# Designing a helical minibinder against ribosomal protein bS20

A leucine stands out on one helix of bS20, a greasy side chain on a surface otherwise rich in lysine and arginine. The target is a protein of the bacterial small ribosomal subunit, and the starting design is a 91-residue minibinder that lays two helices against it. All structures and outcomes here are computed, and none has been tested in the laboratory.

Target sequence: MPLHGSAAKRHRQSEKRRLRNKMVKTRVRSSTRRFLEFVDEKAGEEAQNQYREVSSLLDRAVSKGVLHKNTAARKKRRLHKMLVSLR

Starting binder: SLSQFFNEMFQLMDALDELQDQVQDPEAADQVDDLIDEILDLMADALTSGDPPSAARLRSIKERIRARIEAIEAADEDARRRRRRRRRSSS

The predicted pose of the binder on its target:
């Protein structure tokens, strides 16, 4: 049963924000998983293209306040190391 | 082998994906995200070093991650039960 008044409004806004953050994190995670699959398959060109996608999603997540800038930078460096190691 | 290590890590990530869909407590969801990041870091370290963890170390990693999964499930259940107990208003 939803609460009356301002408490109900805060609940709806909190739920809405949580869902938006989950969607952003889910896209980053799905894209990262795809990148790792290409790395595992030794598919270097596909991995490079997917890295660009992941990097873009991480930057957007920082812009939306879902991830801290330092966290995104660390994640990008780790994935980039994986990409370079395919050479 | 590195391929076996990646397969094991993908299996743990599958379990975490399922857990992410089940948890309702925001703190539990954050802990799932942190654990996924840890797995990604382990995979990146193994790839750049060229050396997957030993069988003993892999067993230890898997045990620790599965224990954290169980702890997250318990904490999420506790949070839901506390919310249920705090409801004293009649509908």
């Amino acid at each position: 049963m939803p609460l009356h008044g301002s408490a109900a409004k805060r609940h709806r806004q909190s739920e809405k924000r949580r869902l938006r953050n989950k969607m952003v994190k889910t896209r980053v995670r799905s894209s990262t998983r795809r990148f790792l699959e290409f790395v595992d398959e030794k598919a270097g060109e596909e991995a490079q293209n997917q890295y660009r996608e992941v990097s873009s999603l991480l930057d957007r997540a920082v812009s939306k306040g879902v991830l801290h800038k330092n966290t995104a930078a660390r994640k990008k460096r780790r994935l980039h190391k994986m990409l370079v190691s395919l050479r | 082998s590195l391929s076996q290590f990646f397969n094991e890590m993908f299996q743990l990530m599958d379990a975490l994906d399922e857990l992410q869909d089940q948890v309702q407590d925001p703190e539990a969801a954050d802990q799932v995200d942190d654990l996924i990041d840890e797995i990604l870091d382990l995979m990146a370290d193994a790839l750049t070093s060229g050396d997957p963890p030993s069988a003993a170390r892999l067993r230890s990693i898997k045990e620790r991650i599965r224990a954290r999964i169980e702890a997250i499930e318990a904490a999420d259940e506790d949070a839901r039960r506390r919310r249920r107990r705090r409801r004293r208003s009649s509908s």

That leucine is target L36. At the start, binder F10 and M43 rest against it, while binder aspartates pair with target K22, K25, R29, R33, K75 and R78. Each candidate changes the best design so far and is compared with it.

## The acidic side chains of both helices

P26D+D37P is predicted to bind more weakly, and the binder can no longer be placed with confidence. Binder P26 has no steady contact with the target, whereas D37 forms a salt bridge with target K75. Proline at 37 removes that charge and probably disrupts the second helix, though P26D may share the blame.

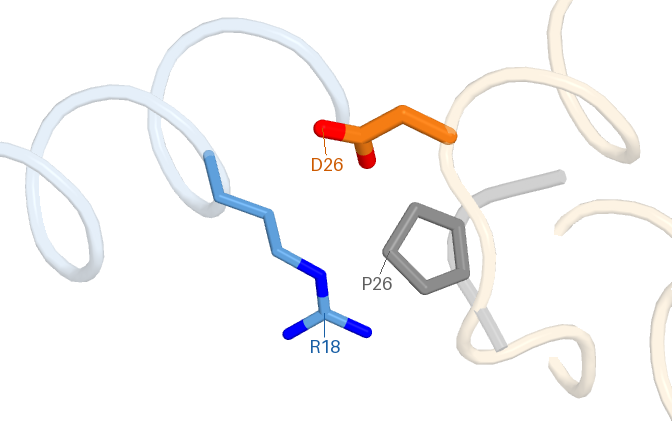
P26D near target R18, with the old side chain in gray, the new one in orange and the target in blue. Throughout, dashed lines are the polar contacts of just the one model drawn; a bond that most other predictions lack is treated as absent in the text.

D33S is a poorer predicted binder, again without a reliable pose. Binder D33 pairs with target K25, and a short, neutral serine probably offers too little in exchange for that salt bridge.

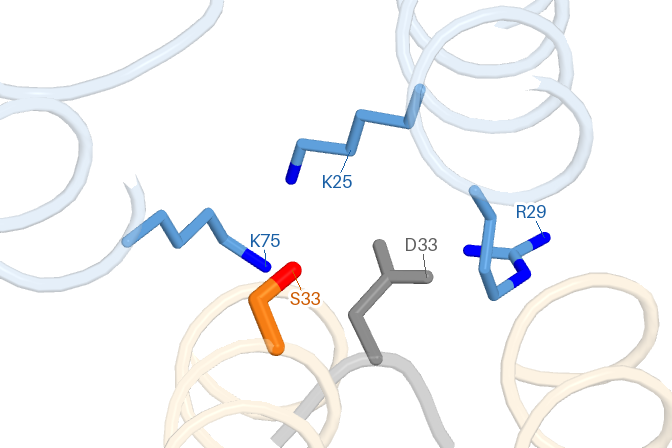
D33S with target K25, R29 and K75.

D34R is expected to hurt, and leaves the binding mode uncertain. Binder D34 has no lasting partner in this pose, so the contacts do not explain the result. Reversing a charge near a basic target may contribute.

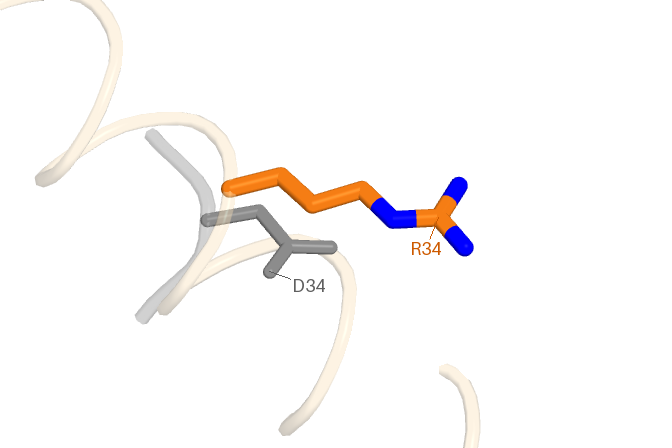
D34R, with no target residue close enough to be drawn.

With D14E, predicted binding is essentially unchanged. Binder D14 forms a salt bridge with target R33, while the longer glutamate only grazes it. That pairing seems to matter little here, and the starting design stays.

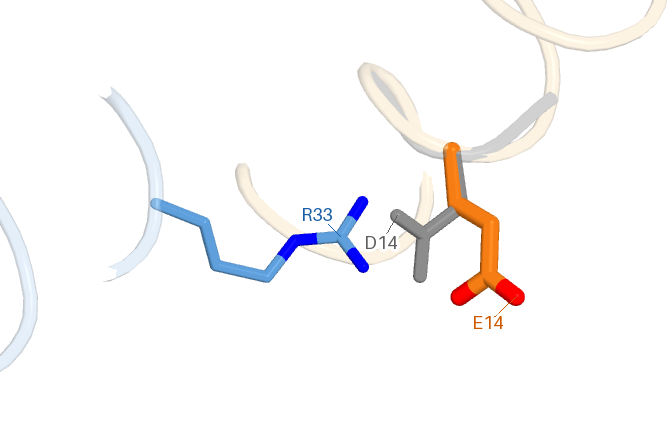
D14E with target R33, the old binder laid onto the new pose.

D37N+D45F is predicted to destabilize the complex, and no dependable pose emerges. The original aspartates pair with target K75 and R78, respectively. Neither replacement is charged, so lost attraction is a plausible cause, but the two changes cannot be separated.

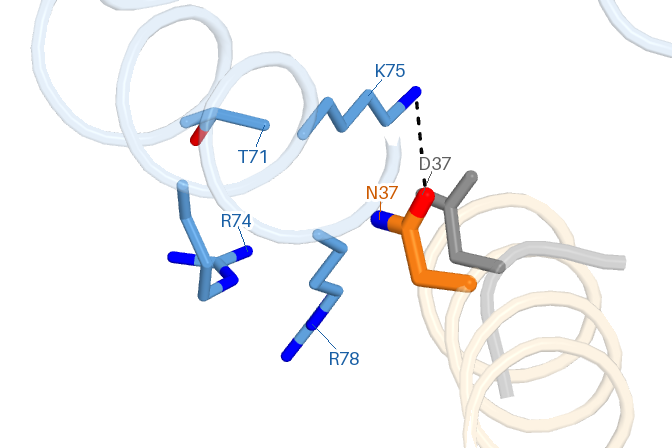
D37N with target T71, R74, K75 and R78.

## Around target R29 and L36

D17Y+Q20E is predicted to bind far more tightly and becomes the best design so far. Binder D17 gives up its salt bridge with target R29, and the tyrosine packs against that arginine instead. Binder Q20, which only brushes R29, becomes a glutamate that takes over the charge pairing. Arginine offers both a flat surface and a positive charge, and the pair plausibly exploits both, although neither change is tested alone.

The pose also shifts. Binder D21 turns to target R29, F6 reaches target V39, and M13 reaches target L36. Meanwhile binder D33, I36 and L40 leave target K25, R29 and T32, respectively.

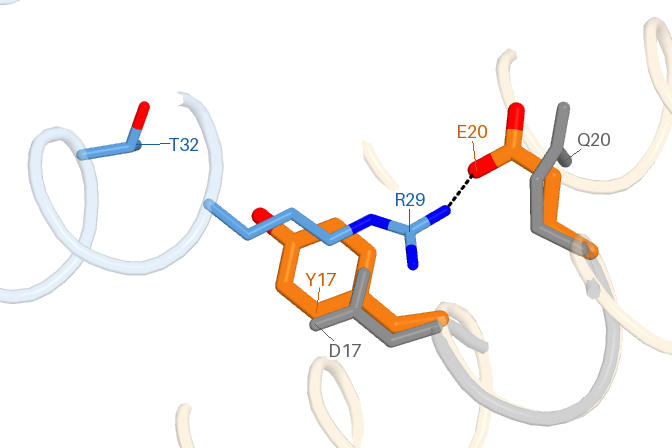
D17Y+Q20E with target R29 and T32, the old binder laid onto the new pose.

L40Y makes predicted binding much weaker. In the new pose, binder L40 nestles among target L36, R78, L79 and M82. Tyrosine keeps L36 and reaches T32 but loses the others, and the hydrogen bond from binder S3 to target D40 also goes. The ring seems too bulky for this space between the target's helices.

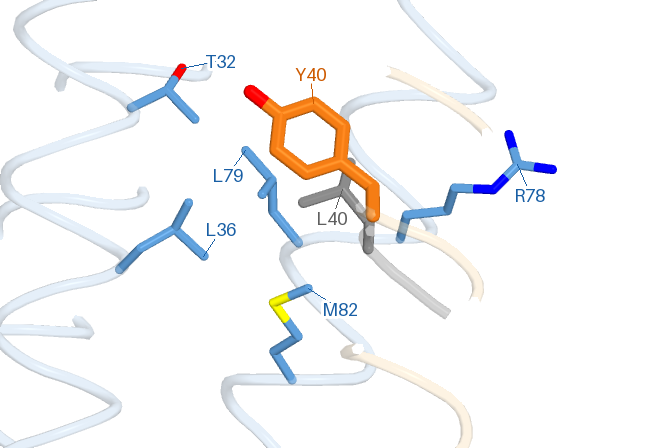
L40Y with target T32, L36, R78, L79 and M82.

D21H+L40V leaves predicted binding about where it was and is not kept. Histidine drops the salt bridge from binder D21 to target R29 and only skims target K22. Valine holds target L36 and R78 but no longer reaches L79 or M82, while binder D33 swaps target R74 and K75 for K25 and R29. Position 40 appears to tolerate a smaller aliphatic side chain, at least in this combination.

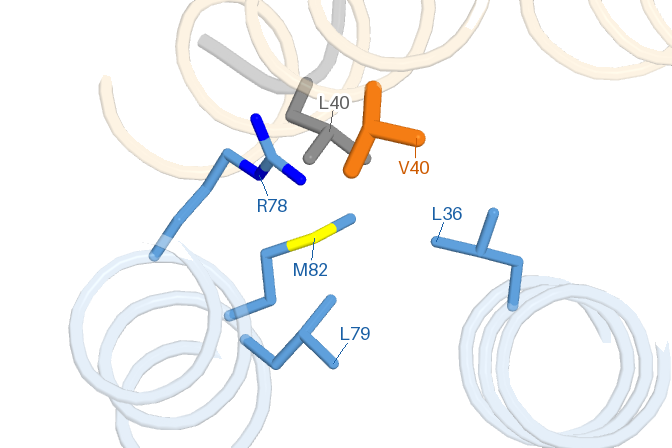
L40V with target L36, R78, L79 and M82.

Y17F+M43Q is a much poorer predicted binder, with no trustworthy placement. Binder Y17, lying against target R29, loses its hydroxyl. Binder M43, which covers target L36, becomes a polar glutamine. Weaker hydrophobic packing on the leucine is a reasonable explanation, but the hydroxyl could matter too.

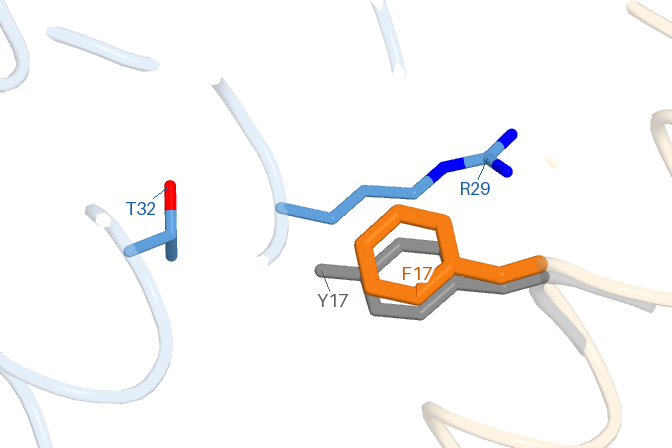
Y17F with target R29 and T32, the variant laid onto the earlier design's pose.

## Facing target R74, K75 and R78

D33W+D37W is expected to hurt badly, and the pose becomes unreliable. Binder D33 pairs with target R74 and K75, while D37 pairs with R74 and R78 and also packs against R78. The tryptophans remove all of this charge pairing and may be too large to fit together.

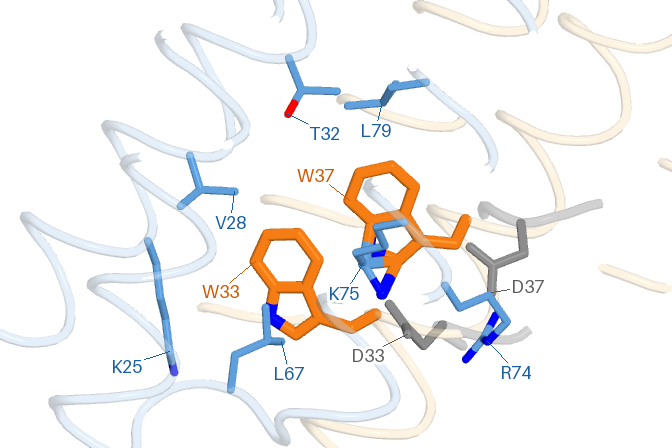
D33W+D37W with target residues including L67, R74, K75 and L79.

I36S is predicted to bind far more weakly. Binder I36 has only a glancing contact with target K75, and serine actually gains a hydrogen bond there. However, the pose shifts: binder D33 loses target R74 and K75, and binder L40 loses target M82. The isoleucine may support the binder's own helix packing, a role that its target contacts would not reveal.

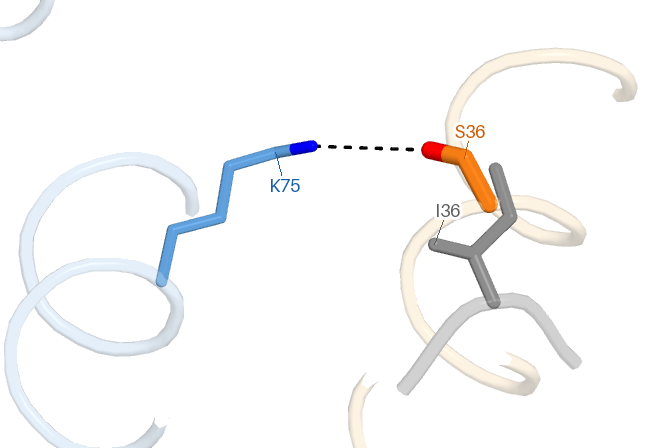
I36S with target K75.

## Along the binder's first helix

S3G+E20F gives weaker predicted binding. Glycine loses the hydrogen bond from binder S3 to target D40. Phenylalanine trades the salt bridge with target R29 for packing on K22, K25 and R29 and a backbone hydrogen bond to K22. Binder D33 also moves from target R74 and K75 to K25. The added packing apparently fails to repay the lost polar contacts, though either change could be responsible.

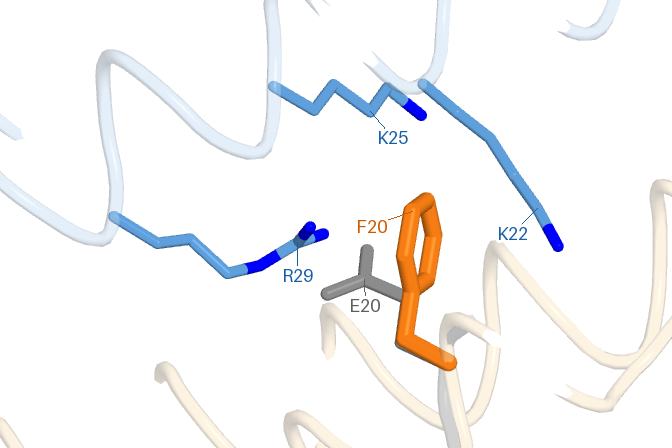
E20F with target K22, K25 and R29, the old binder laid onto the new pose.

F10N+Y17F is predicted to destabilize the complex severely. Binder F10 spreads across target R33, L36 and E37, whereas asparagine hardly reaches R33 and L36. The pose shifts, and binder M13 leaves target L36 as well. Since F17 still packs against target R29, uncovering the leucine is the likelier cause. Still, both candidates containing Y17F fare badly, so that change cannot be cleared.

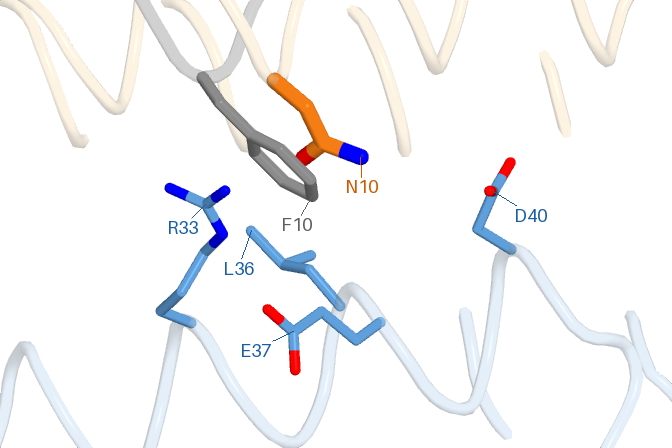
F10N with target R33, L36, E37 and D40.

## Along the second helix, from target L67 to M82

L47V is a better predicted binder and is carried forward. Binder L47 touches target V39 and M82, and valine keeps only V39. Binder L40 also loses target M82, and D33 loses target R74. These losses do not explain the gain, though a smaller side chain may let the helix settle more comfortably.

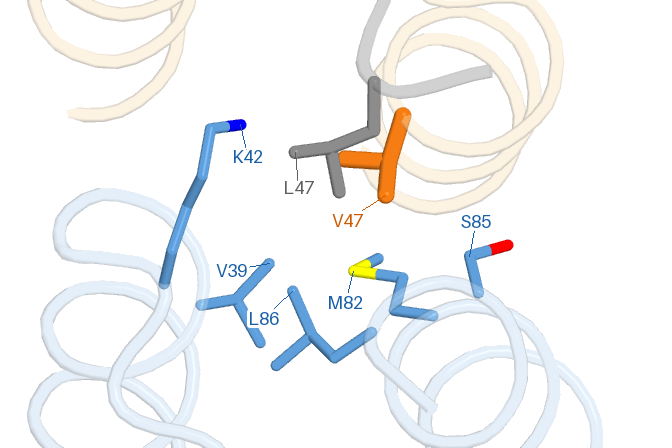
L47V with target V39, K42, M82, S85 and L86.

D33H is predicted to bind more tightly and is kept as well. By now binder D33 pairs only with target K75. Histidine hydrogen-bonds to that lysine and packs against both it and target T71, while binder D21 gains contact with target K22 and D37 gains a backbone hydrogen bond to target R78. A modest polar ring seems to supply packing that the serine tried in the earlier pose could not, with less bulk than tryptophan.

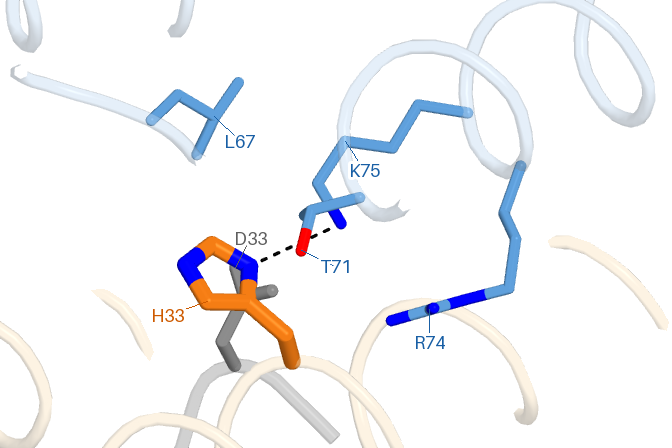
D33H with target L67, T71, R74 and K75.

D34R+A44Y is expected to help, and the result becomes the best design so far. Binder D34 has a salt bridge with target R74 in this pose, and arginine instead packs against R74 despite their like charges. Tyrosine at 44 meets the same target K81 and M82 as alanine, presumably over a broader surface. Binder H33 gains target L67, while D45 loses its salt bridge with target K81 and D37 loses its backbone hydrogen bond. D34R alone was unfavorable in the starting design, which points toward the tyrosine, but the pose has since changed and the credit remains uncertain.

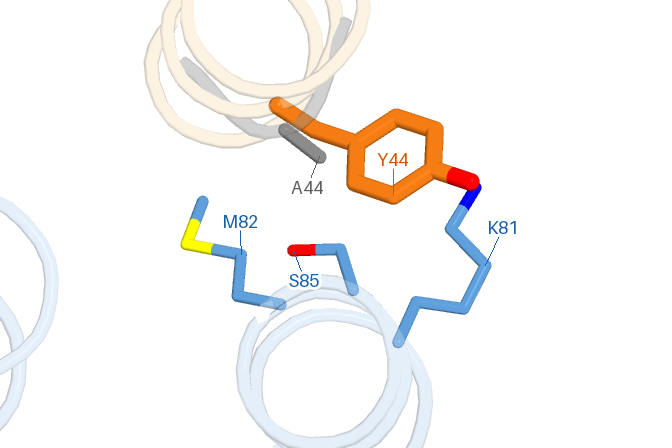
A44Y with target K81, M82 and S85.

With D41Y+M43W, predicted binding is weaker. Binder D41 both packs and pairs with target R78, which tyrosine scarcely reaches. Tryptophan keeps target L36, adds M82 and hydrogen-bonds to target D40, but binder S3 loses D40 and F6 loses target L36 and V39. The large ring may crowd out the first helix, and the lost salt bridge may add to the cost.

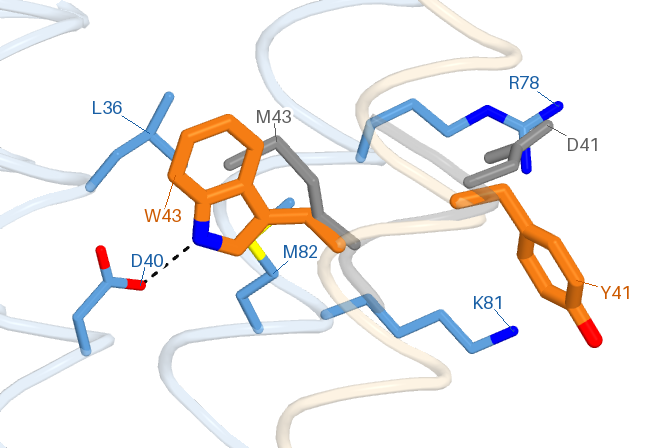
D41Y+M43W with target L36, D40, R78, K81 and M82.

## What the target asks of a binder

The best design overall carries D17Y+Q20E+D33H+D34R+A44Y+L47V. It is predicted to bind far more tightly than the start, with a confidently modelled interface.

Final binder: SLSQFFNEMFQLMDALYELEDQVQDPEAADQVHRLIDEILDLMYDAVTSGDPPSAARLRSIKERIRARIEAIEAADEDARRRRRRRRRSSS

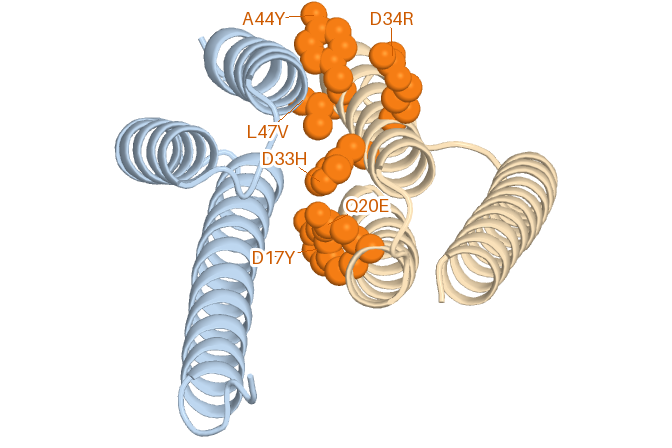
The final complex, with the target in pale blue, the binder in pale orange and side chains that differ from the start as orange spheres.

The predictions favor hydrophobic cover for target L36, supplied by binder F6, F10, M13, L40 and M43. Position 40 suits leucine and may tolerate valine, while position 47 prefers valine to leucine beside target V39. Binder I36 is worth keeping despite its minimal contact with the target.

Around this core, they favor a mix of packing and charge. Binder Y17 and E20 together engage target R29, and acidic D37 and D41 hold the cluster of target R74, K75 and R78. Histidine suits position 33 near target L67 and T71. Tyrosine at 44 covers target K81 and M82, though it is tested only alongside R34.

The predictions argue against tyrosine at binder position 40 and serine at 33 or 36. Paired changes also caution against polar side chains at 10 or 43, tryptophan at 43, and removing the acids at 20, 37 or 41. An added contact is not enough by itself, since several poorer candidates gain one while losing their hold elsewhere.